# Fitting a helical minibinder to YiiM

How does a binder grip a site that mixes small hydrophobic side chains with many charged ones? The loops and strands at this site on YiiM, a MOSC domain-containing protein from Gammaproteobacteria, pose that problem: a binder must cover nonpolar surface without stranding the charges beside it.

Target sequence: MIPLKELLAAVPQQGVVQWIGVRPALRADMIVVEEVEARREAGLTGDHARPSPRNSRQVTFIQWEHLAVVSALIGRPLEPQDLRRNIAVSGINLFSLKNRQFQIGDALFETTGWCQPCSRLEERLGKGTFQAMRGHGGITARALNGGVIRLGDSLTVVE

Starting binder, 93 residues: MSSSSSSSSRGSSRSRRRRLRRIRRSVAAQLLRALKKGDPENAEALLEYLAQQLGMSIEEIKAYLKEQAKREGVDFESYESFFERVARAVSSS

Backbone model:
Amino acid sequence: MIPLKELLAAVPQQGVVQWIGVRPALRADMIVVEEVEARREAGLTGDHARPSPRNSRQVTFIQWEHLAVVSALIGRPLEPQDLRRNIAVSGINLFSLKNRQFQIGDALFETTGWCQPCSRLEERLGKGTFQAMRGHGGITARALNGGVIRLGDSLTVVE
Amino acid sequence: MSSSSSSSSRGSSRSRRRRLRRIRRSVAAQLLRALKKGDPENAEALLEYLAQQLGMSIEEIKAYLKEQAKREGVDFESYESFFERVARAVSSS
């Protein structure tokens, strides 16, 4: 019998960066890019997130596969930019990253929590989107070391 | 004090220029929308992004805005003084 601690520790999957976006202002739409610089304790260059060590939401990640789930739940097509997360990653369960560090190239992150949906998604995407996003909204992270993140880069757990 | 060599990637430079132009158009469209709404904070952030992250001069930004305005049937001259105020605010910060 494999102990629960060993089961929880085993994350052999590698994620793949499928989509990258930034918002330069609170009410701006996402700008879709093919690469972005993460800065230590300051989030992503060109993004509106406050550059502070105390900001637990410096960079947001969403599981790529969950775009189809949310789309099905709200009954309408979605583009990745509609969900206003910075980086969409496929091939790994983002819940596996809870309480962990992970790396994309030279950029090092620590998960700081789940990325809760906000009322602005409801205003943009319709009634019921907030609840549809619960459990599918991704994670928040702090950048511990900077680096350039590009489409197709691997995301790996680090301990 | 950085210098970069851009001469080493011939095949990818056309693709990179095409992607940059697409991004520039996208952000310019957002900037035009912010100008139409009279939203100075959003307009300042978008103009700063075009200038600092996408490497555009004020004249290049204005040219993109005029093209976007034509596509939307909007008279850009109606927003030109607001644009100039936004540009001054960005360059003074």
């Amino acid at each position: 019998m494999i102990p629960l601690k060993e089961l929880l520790a085993a994350v052999p999957q590698q994620g793949v960066v499928q989509w990258i976006g930034v918002r330069p202002a609170l009410r701006a739409d996402m700008i879709v890019v093919e690469e972005v610089e993460a800065r230590r304790e300051a989030g992503l260059t060109g993004d509106h997130a406050r550059p502070s060590p105390r900001n637990s939401r410096q960079v947001t990640f969403i599981q790529w596969e969950h775009l189809a789930v949310v789309s099905a739940l709200i009954g309408r097509p979605l583009e990745p930019q509609d969900l206003r997360r910075n980086i969409a990653v496929s091939g790994i369960n983002l819940f596996s990253l809870k309480n962990r560090q992970f790396q994309i190239g030279d950029a090092l992150f620590e998960t700081t929590g789940w990325c809760q949906p906000c009322s602005r998604l409801e205003e943009r995407l319709g009634k019921g989107t907030f609840q549809a996003m619960r459990g599918h909204g991704g994670i928040t992270a702090r950048a511990l070391n900077g680096g350039v993140i590009r489409l197709g880069d691997s995301l790996t757990v680090v301990e | 004090m950085s210098s970069s060599s851009s001469s080493s990637s011939r095949g990818s430079s056309r693709s990179r220029r095409r992607r940059l132009r697409r991004i520039r158009r996208s952000v310019a469209a957002q900037l035009l929308r912010a100008l139409k709404k009279g939203d100075p904070e959003n307009a300042e952030a978008l103009l700063e992004y075009l200038a600092q992250q996408l490497g555009m001069s004020i004249e290049e930004i204005k040219a993109y805005l005029k093209e976007q305005a034509k596509r939307e049937g909007v008279d850009f001259e109606s927003y030109e003084s607001f644009f100039e105020r936004v540009a001054r605010a960005v360059s003074s910060s």

Initially, the binder's helix 2 lies along target residues D29, I31, V33 and E34, while helix 3 meets target V22, P24, A25, I31 and G46. All structures and outcomes here come from computational prediction and scoring of the interface, not from measurement. Each trial alters the working design, the best binder so far, and is compared with it.

## Trial 1: S26L

Binder S26, in helix 2, has no steady contact with the target. With leucine there, the design ranks lower. The prediction cannot place this variant reliably, so no contacts explain the loss, and serine stays.

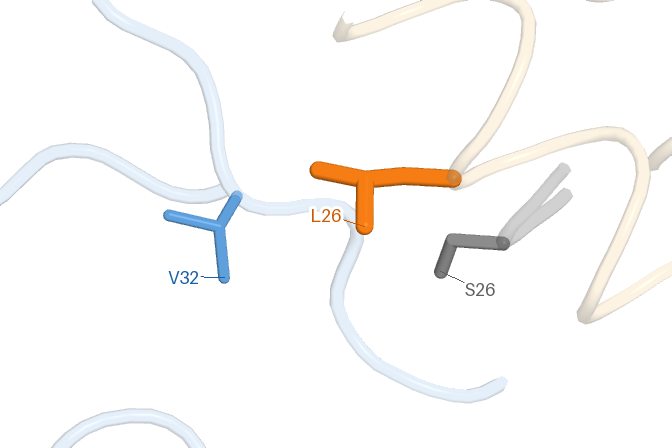
S26L near target V32, with the old side chain gray, the new one orange and target residues blue. The close-ups each come from a single predicted structure, whose polar contacts are dashed; the discussion ignores those that don't recur across predictions.

## Trial 2: S4D

Binder S4, in helix 1, makes no lasting target contact. The ranking is essentially unchanged. Aspartate finds no partner either, probably because it is too far from the site, and is not adopted.

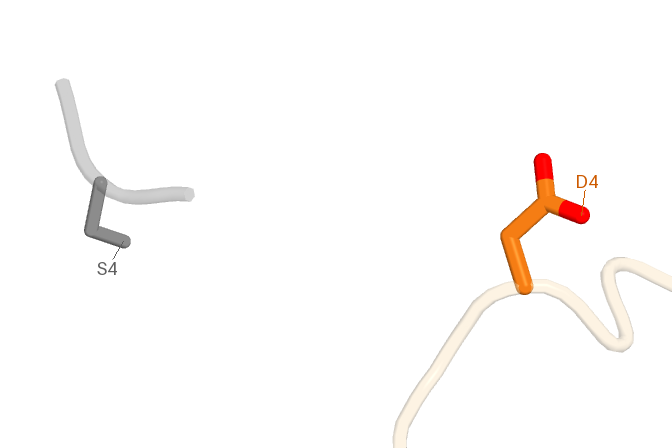
S4D, with the old binder overlaid on the new pose and no target residue near enough to draw.

## Trial 3: I23N/V27S/Q30R/Q53L

In helix 2, binder I23 rests on target V33, binder V27 on target I31, and binder Q30 on target D29, hydrogen-bonding to its backbone. Binder Q53, in helix 3, meets target G46. The variant is predicted to bind worse and is dropped. Its placement is uncertain; making two hydrophobic contacts polar may hurt, but no single replacement can be blamed.

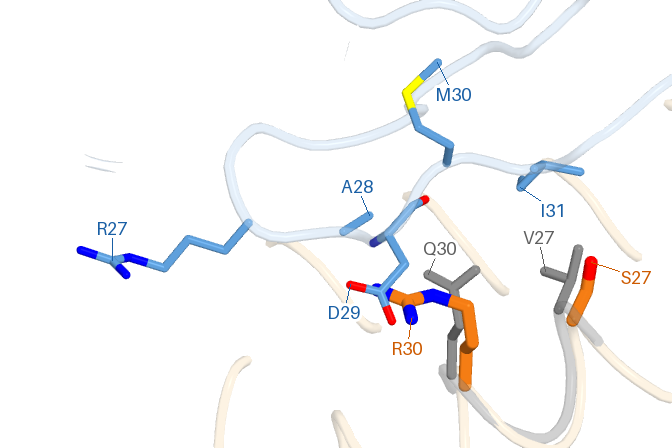
Q30R and V27S overlaid on the earlier pose, beside target residues R27 through I31.

## Trial 4: A45F

Binder A45, in helix 3, sits against target A25. Phenylalanine is inferior by the score, so alanine remains. No dependable pose emerges, though a large ring may simply not fit where a methyl group does.

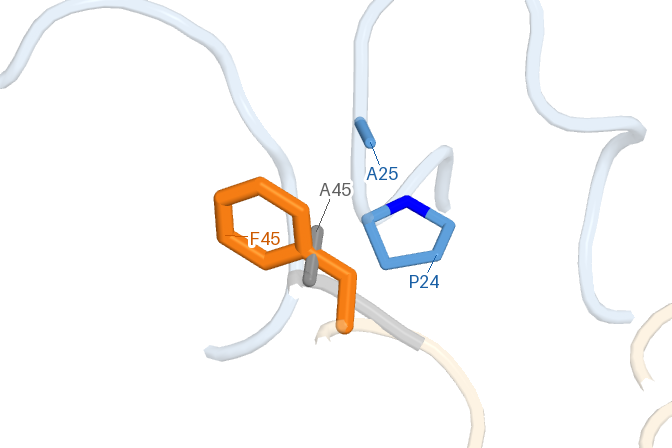
A45F beside target P24 and A25.

## Trial 5: I23M

Binder I23 touches only target V33. The methionine variant is predicted to bind far more tightly and becomes the working design.

M23 spans target V33, E34 and E35, and the binder shifts. Binder R22 now lies against target E34, while binder R19 gives up its salt bridge to that glutamate and moves toward target R150. Binder Q30 loses its hydrogen bond to the target D29 backbone. Methionine's long, unbranched chain probably reaches surface that isoleucine cannot, allowing helix 2 to settle differently.

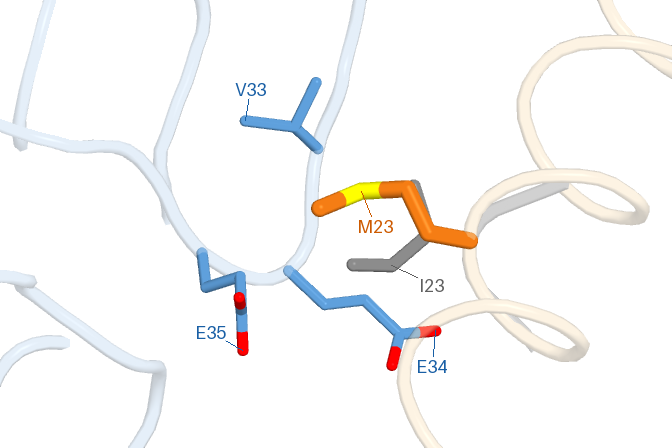
I23M against target V33, E34 and E35, with the old binder overlaid on the new pose.

## Trial 6: R19Q

Binder R19, in helix 2, now forms a salt bridge with target E35 and leans on target R150 despite their like charges. Glutamine ranks lower and is discarded. It only grazes both residues, suggesting that arginine's reach and charge pairing outweigh the repulsion.

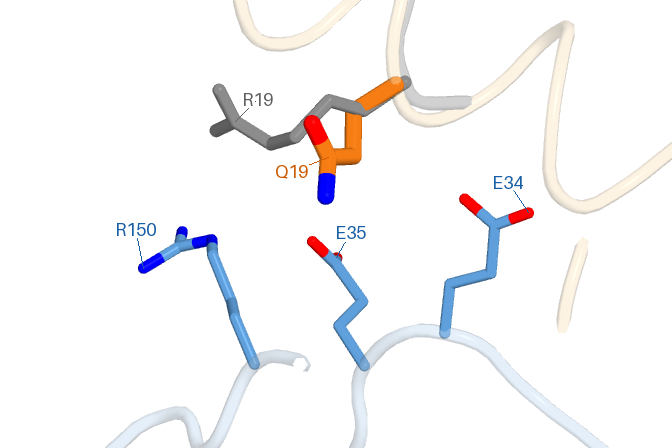
R19Q near target E34, E35 and R150.

## Trial 7: R22Q/M23D/E41L/L46Y

Binder R22 forms a salt bridge with target E34, and binder M23 covers target V33 through E35. In helix 3, binder E41 brushes target R27 and binder L46 contacts target I31. Together, the replacements are predicted to bind more weakly, and none is kept.

D23 hydrogen-bonds to the backbone of target E34 and E35, L41 rests on target R27, and Y46 retains target I31. However, Q22 loses the salt bridge, and binder Q30 loses its hold on target V32. Removing a positive charge and adding a negative one beside two glutamates is a plausible cost.

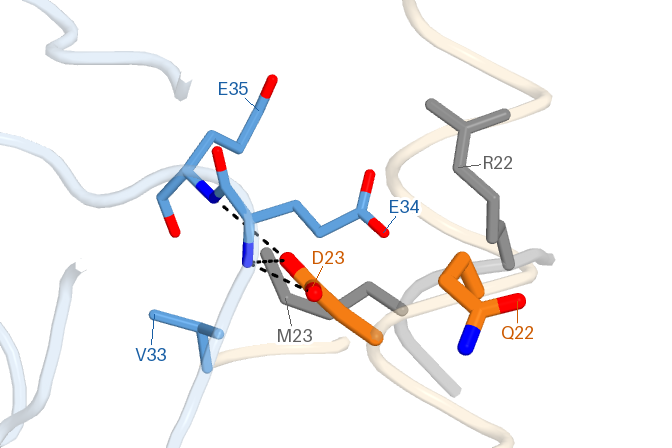
M23D and R22Q beside target V33, E34 and E35.

## Trial 8: S26L

In the current pose, binder S26 just grazes target V32. Leucine is superior by the score and joins the working design. It lies against target V33 and E34, probably filling space that serine leaves open. The same replacement ranked lower in trial 1, so its value seems to depend on the arrangement that came with M23.

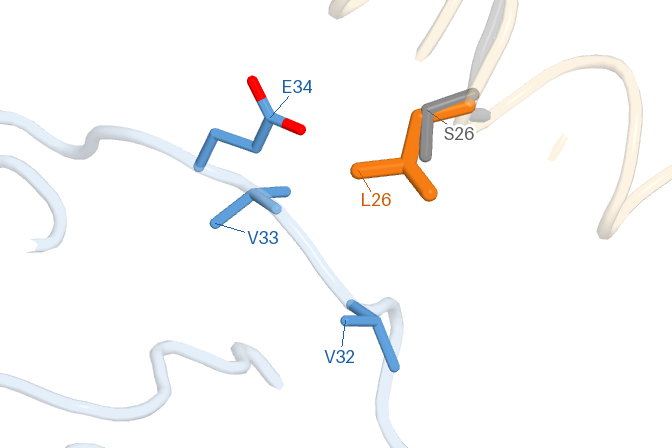
S26L beside target V32, V33 and E34.

## Trial 9: V74L

Binder V74 sits in a loop, without steady target contact. The score hardly moves, and valine stays. Leucine does not engage the target either, and a salt bridge appearing between binder E41 and target R27 brings no evident benefit.

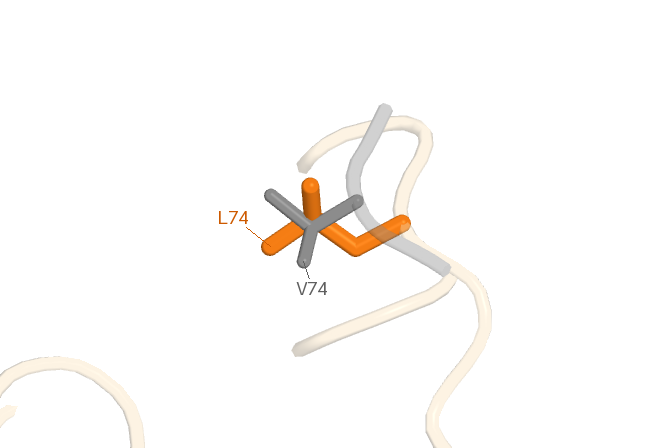
V74L, with no target residue close enough to be shown.

## Trial 10: M23L

Binder M23 stretches across target V33, E34 and E35. Leucine is predicted to bind far worse and is set aside. Like the original isoleucine, it touches only target V33. Hydrophobicity alone thus seems insufficient, and contact with the next two target residues appears to matter.

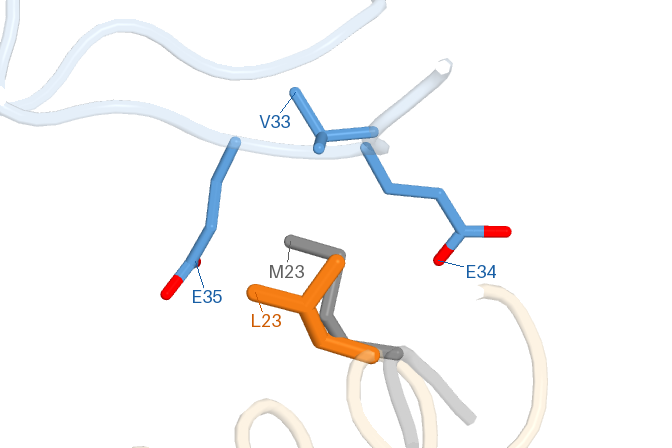
M23L beside target V33, E34 and E35.

## Trial 11: Q30E

Binder Q30 rests on target V32 and hydrogen-bonds to its backbone. Glutamate ranks far lower, so glutamine is retained. The binder takes a different pose, with E30 on target I31 and near target D29. Although similar in shape, glutamate lacks the amide's hydrogen-bond donor and brings like charges together; both probably contribute.

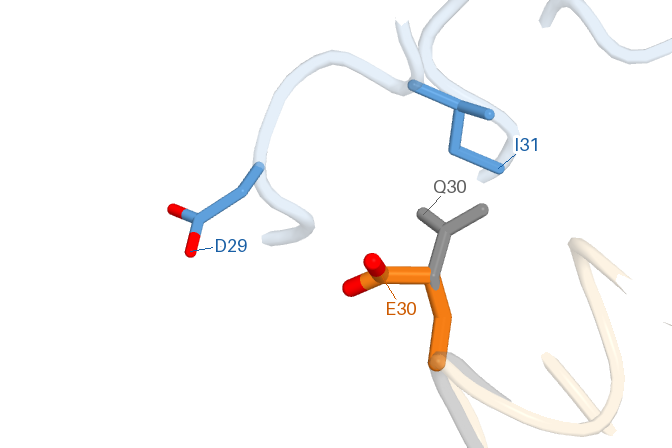
Q30E near target D29 and I31, with the old binder overlaid on the new pose.

## Trial 12: R19P/L26K/V27A/Q53N

Binder R19 contacts target E35 and R150, binder L26 target V33 and E34, binder V27 target I31, and binder Q53 target G46. The variant is far inferior by the score and is abandoned. With no reliable pose, the reasons are guesses: proline may disrupt helix 2, while lysine and alanine may weaken its hydrophobic face.

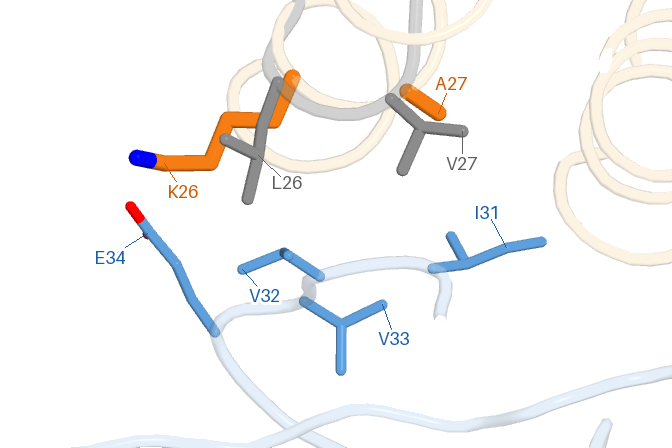
L26K and V27A overlaid on the earlier pose, beside target I31 through E34.

## Trial 13: M23N/E41Y/L47I/Q53I

Binder M23 covers target V33 through E35. In helix 3, binder E41 skims target R27, binder L47 has no steady target contact, and binder Q53 meets target G46. This combination is predicted to bind better, and all four replacements enter the working design.

N23 keeps target V33 and hydrogen-bonds to the backbone of target E34 and E35, as D23 did, but without a negative charge. Y41 lies on target R27 and A28, I53 covers target T45 and G46, and I47 stays out of contact. Binder L26 also gains target V32, and binder A45 gains target P24. The credit belongs to the group, particularly as N23 also appeared in the lower-ranked trial 3.

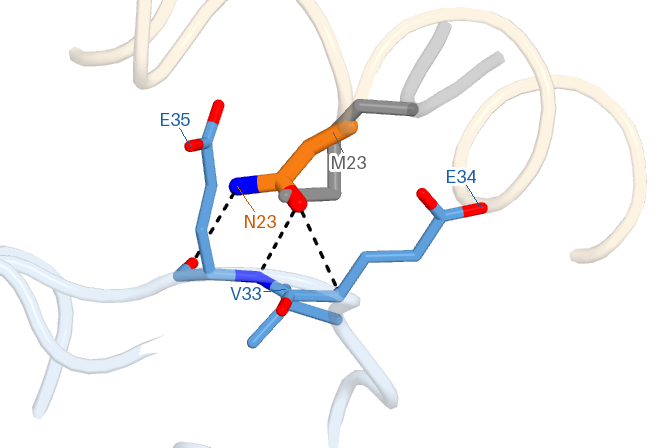
M23N beside target V33, E34 and E35.

## Trial 14: Y41S

Binder Y41 lies against target R27 and A28. With serine, the design is predicted to bind more weakly, so tyrosine stays. S41 has no steady contact, and binder R10 comes near the like-charged target R150. This single replacement suggests that the ring's coverage of the target loop is useful.

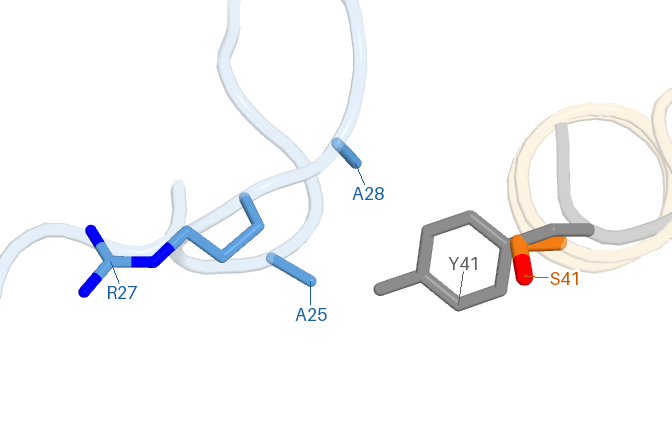
Y41S near target A25, R27 and A28.

## Trial 15: R19E/L20N/L46V/I53T

Binder R19 leans on target R150, and its neighbor L20 on target E35 and V36. Binder L46 contacts target I31, and binder I53 covers target T45 and G46. The set ranks lower and is not carried forward.

E19 forms a salt bridge with target R150 but sits near the like-charged target E35. V46 keeps target I31, while N20 only skims target E35 and T53 retains just target T45. One new salt bridge apparently cannot offset the repulsion and thinner packing.

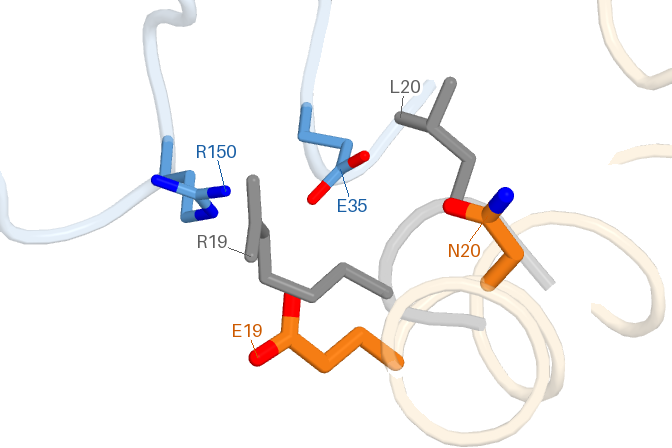
R19E and L20N near target E35 and R150, with the old binder overlaid on the new pose.

## Trial 16: R16A/R19N/L26F/I53V

Binder R16, in helix 2, has no steady target contact. Binder R19 touches target R150, binder L26 target V32 and V33, and binder I53 target T45 and G46. The variant is predicted to bind far more weakly, leaving the working design unchanged.

The pose shifts, with F26 on target D29 and I31. A16 and N19 have no steady partners, V53 makes only glancing contact, and binder Y41 loses target R27. The bulky ring may displace helix 2, but the shortened side chains could matter as much.

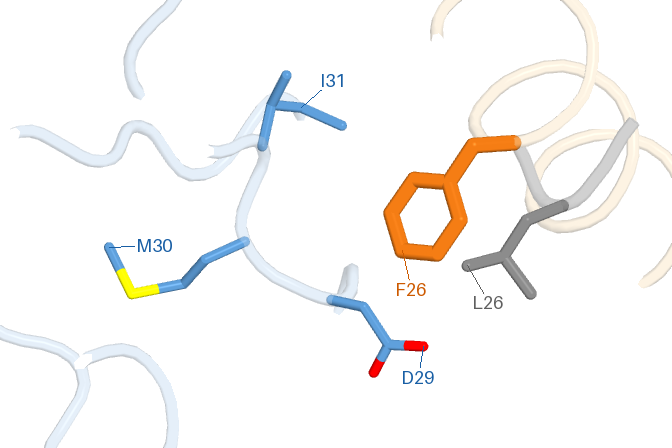
L26F near target D29, M30 and I31, with the old binder overlaid on the new pose.

## What this target wants from a binder

The best design comes from trial 13 and carries I23N/S26L/E41Y/L47I/Q53I relative to the start. It ranks far higher than the starting binder, and its interface is predicted with confidence.

Final sequence: MSSSSSSSSRGSSRSRRRRLRRNRRLVAAQLLRALKKGDPYNAEALIEYLAQILGMSIEEIKAYLKEQAKREGVDFESYESFFERVARAVSSS

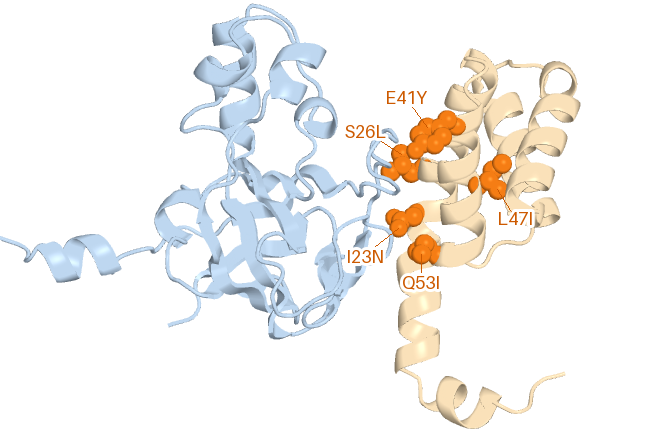
The final complex, with the target pale blue, the binder pale orange and side chains that differ from the start as orange spheres.

The predictions favor a helix 2 that combines hydrophobic packing with backbone hydrogen bonds along target I31 through V36. Binder position 23 does best reaching target E34 and E35, with methionine or, alongside its companion replacements, asparagine. Binder Q30 supplies a neutral amide for the target V32 backbone, and leucine suits binder position 26 once the helix has shifted. Binder L20 and V27 add nonpolar contact, and arginine is preferred at binder position 19, even beside target R150.

On helix 3, the predictions favor tyrosine at binder position 41 over target R27 and A28, and a small residue at 45. Binder L46 and Y49 cover target I31, binder N42 hydrogen-bonds to target D29, and binder I53 covers target T45 and G46, though none of these is tested alone.

The predictions argue against leucine or isoleucine at binder position 23, glutamate at 30, phenylalanine at 45, and shortening the side chains at 19 or 41. The distant replacements at binder positions 4 and 74 offer no predicted gain.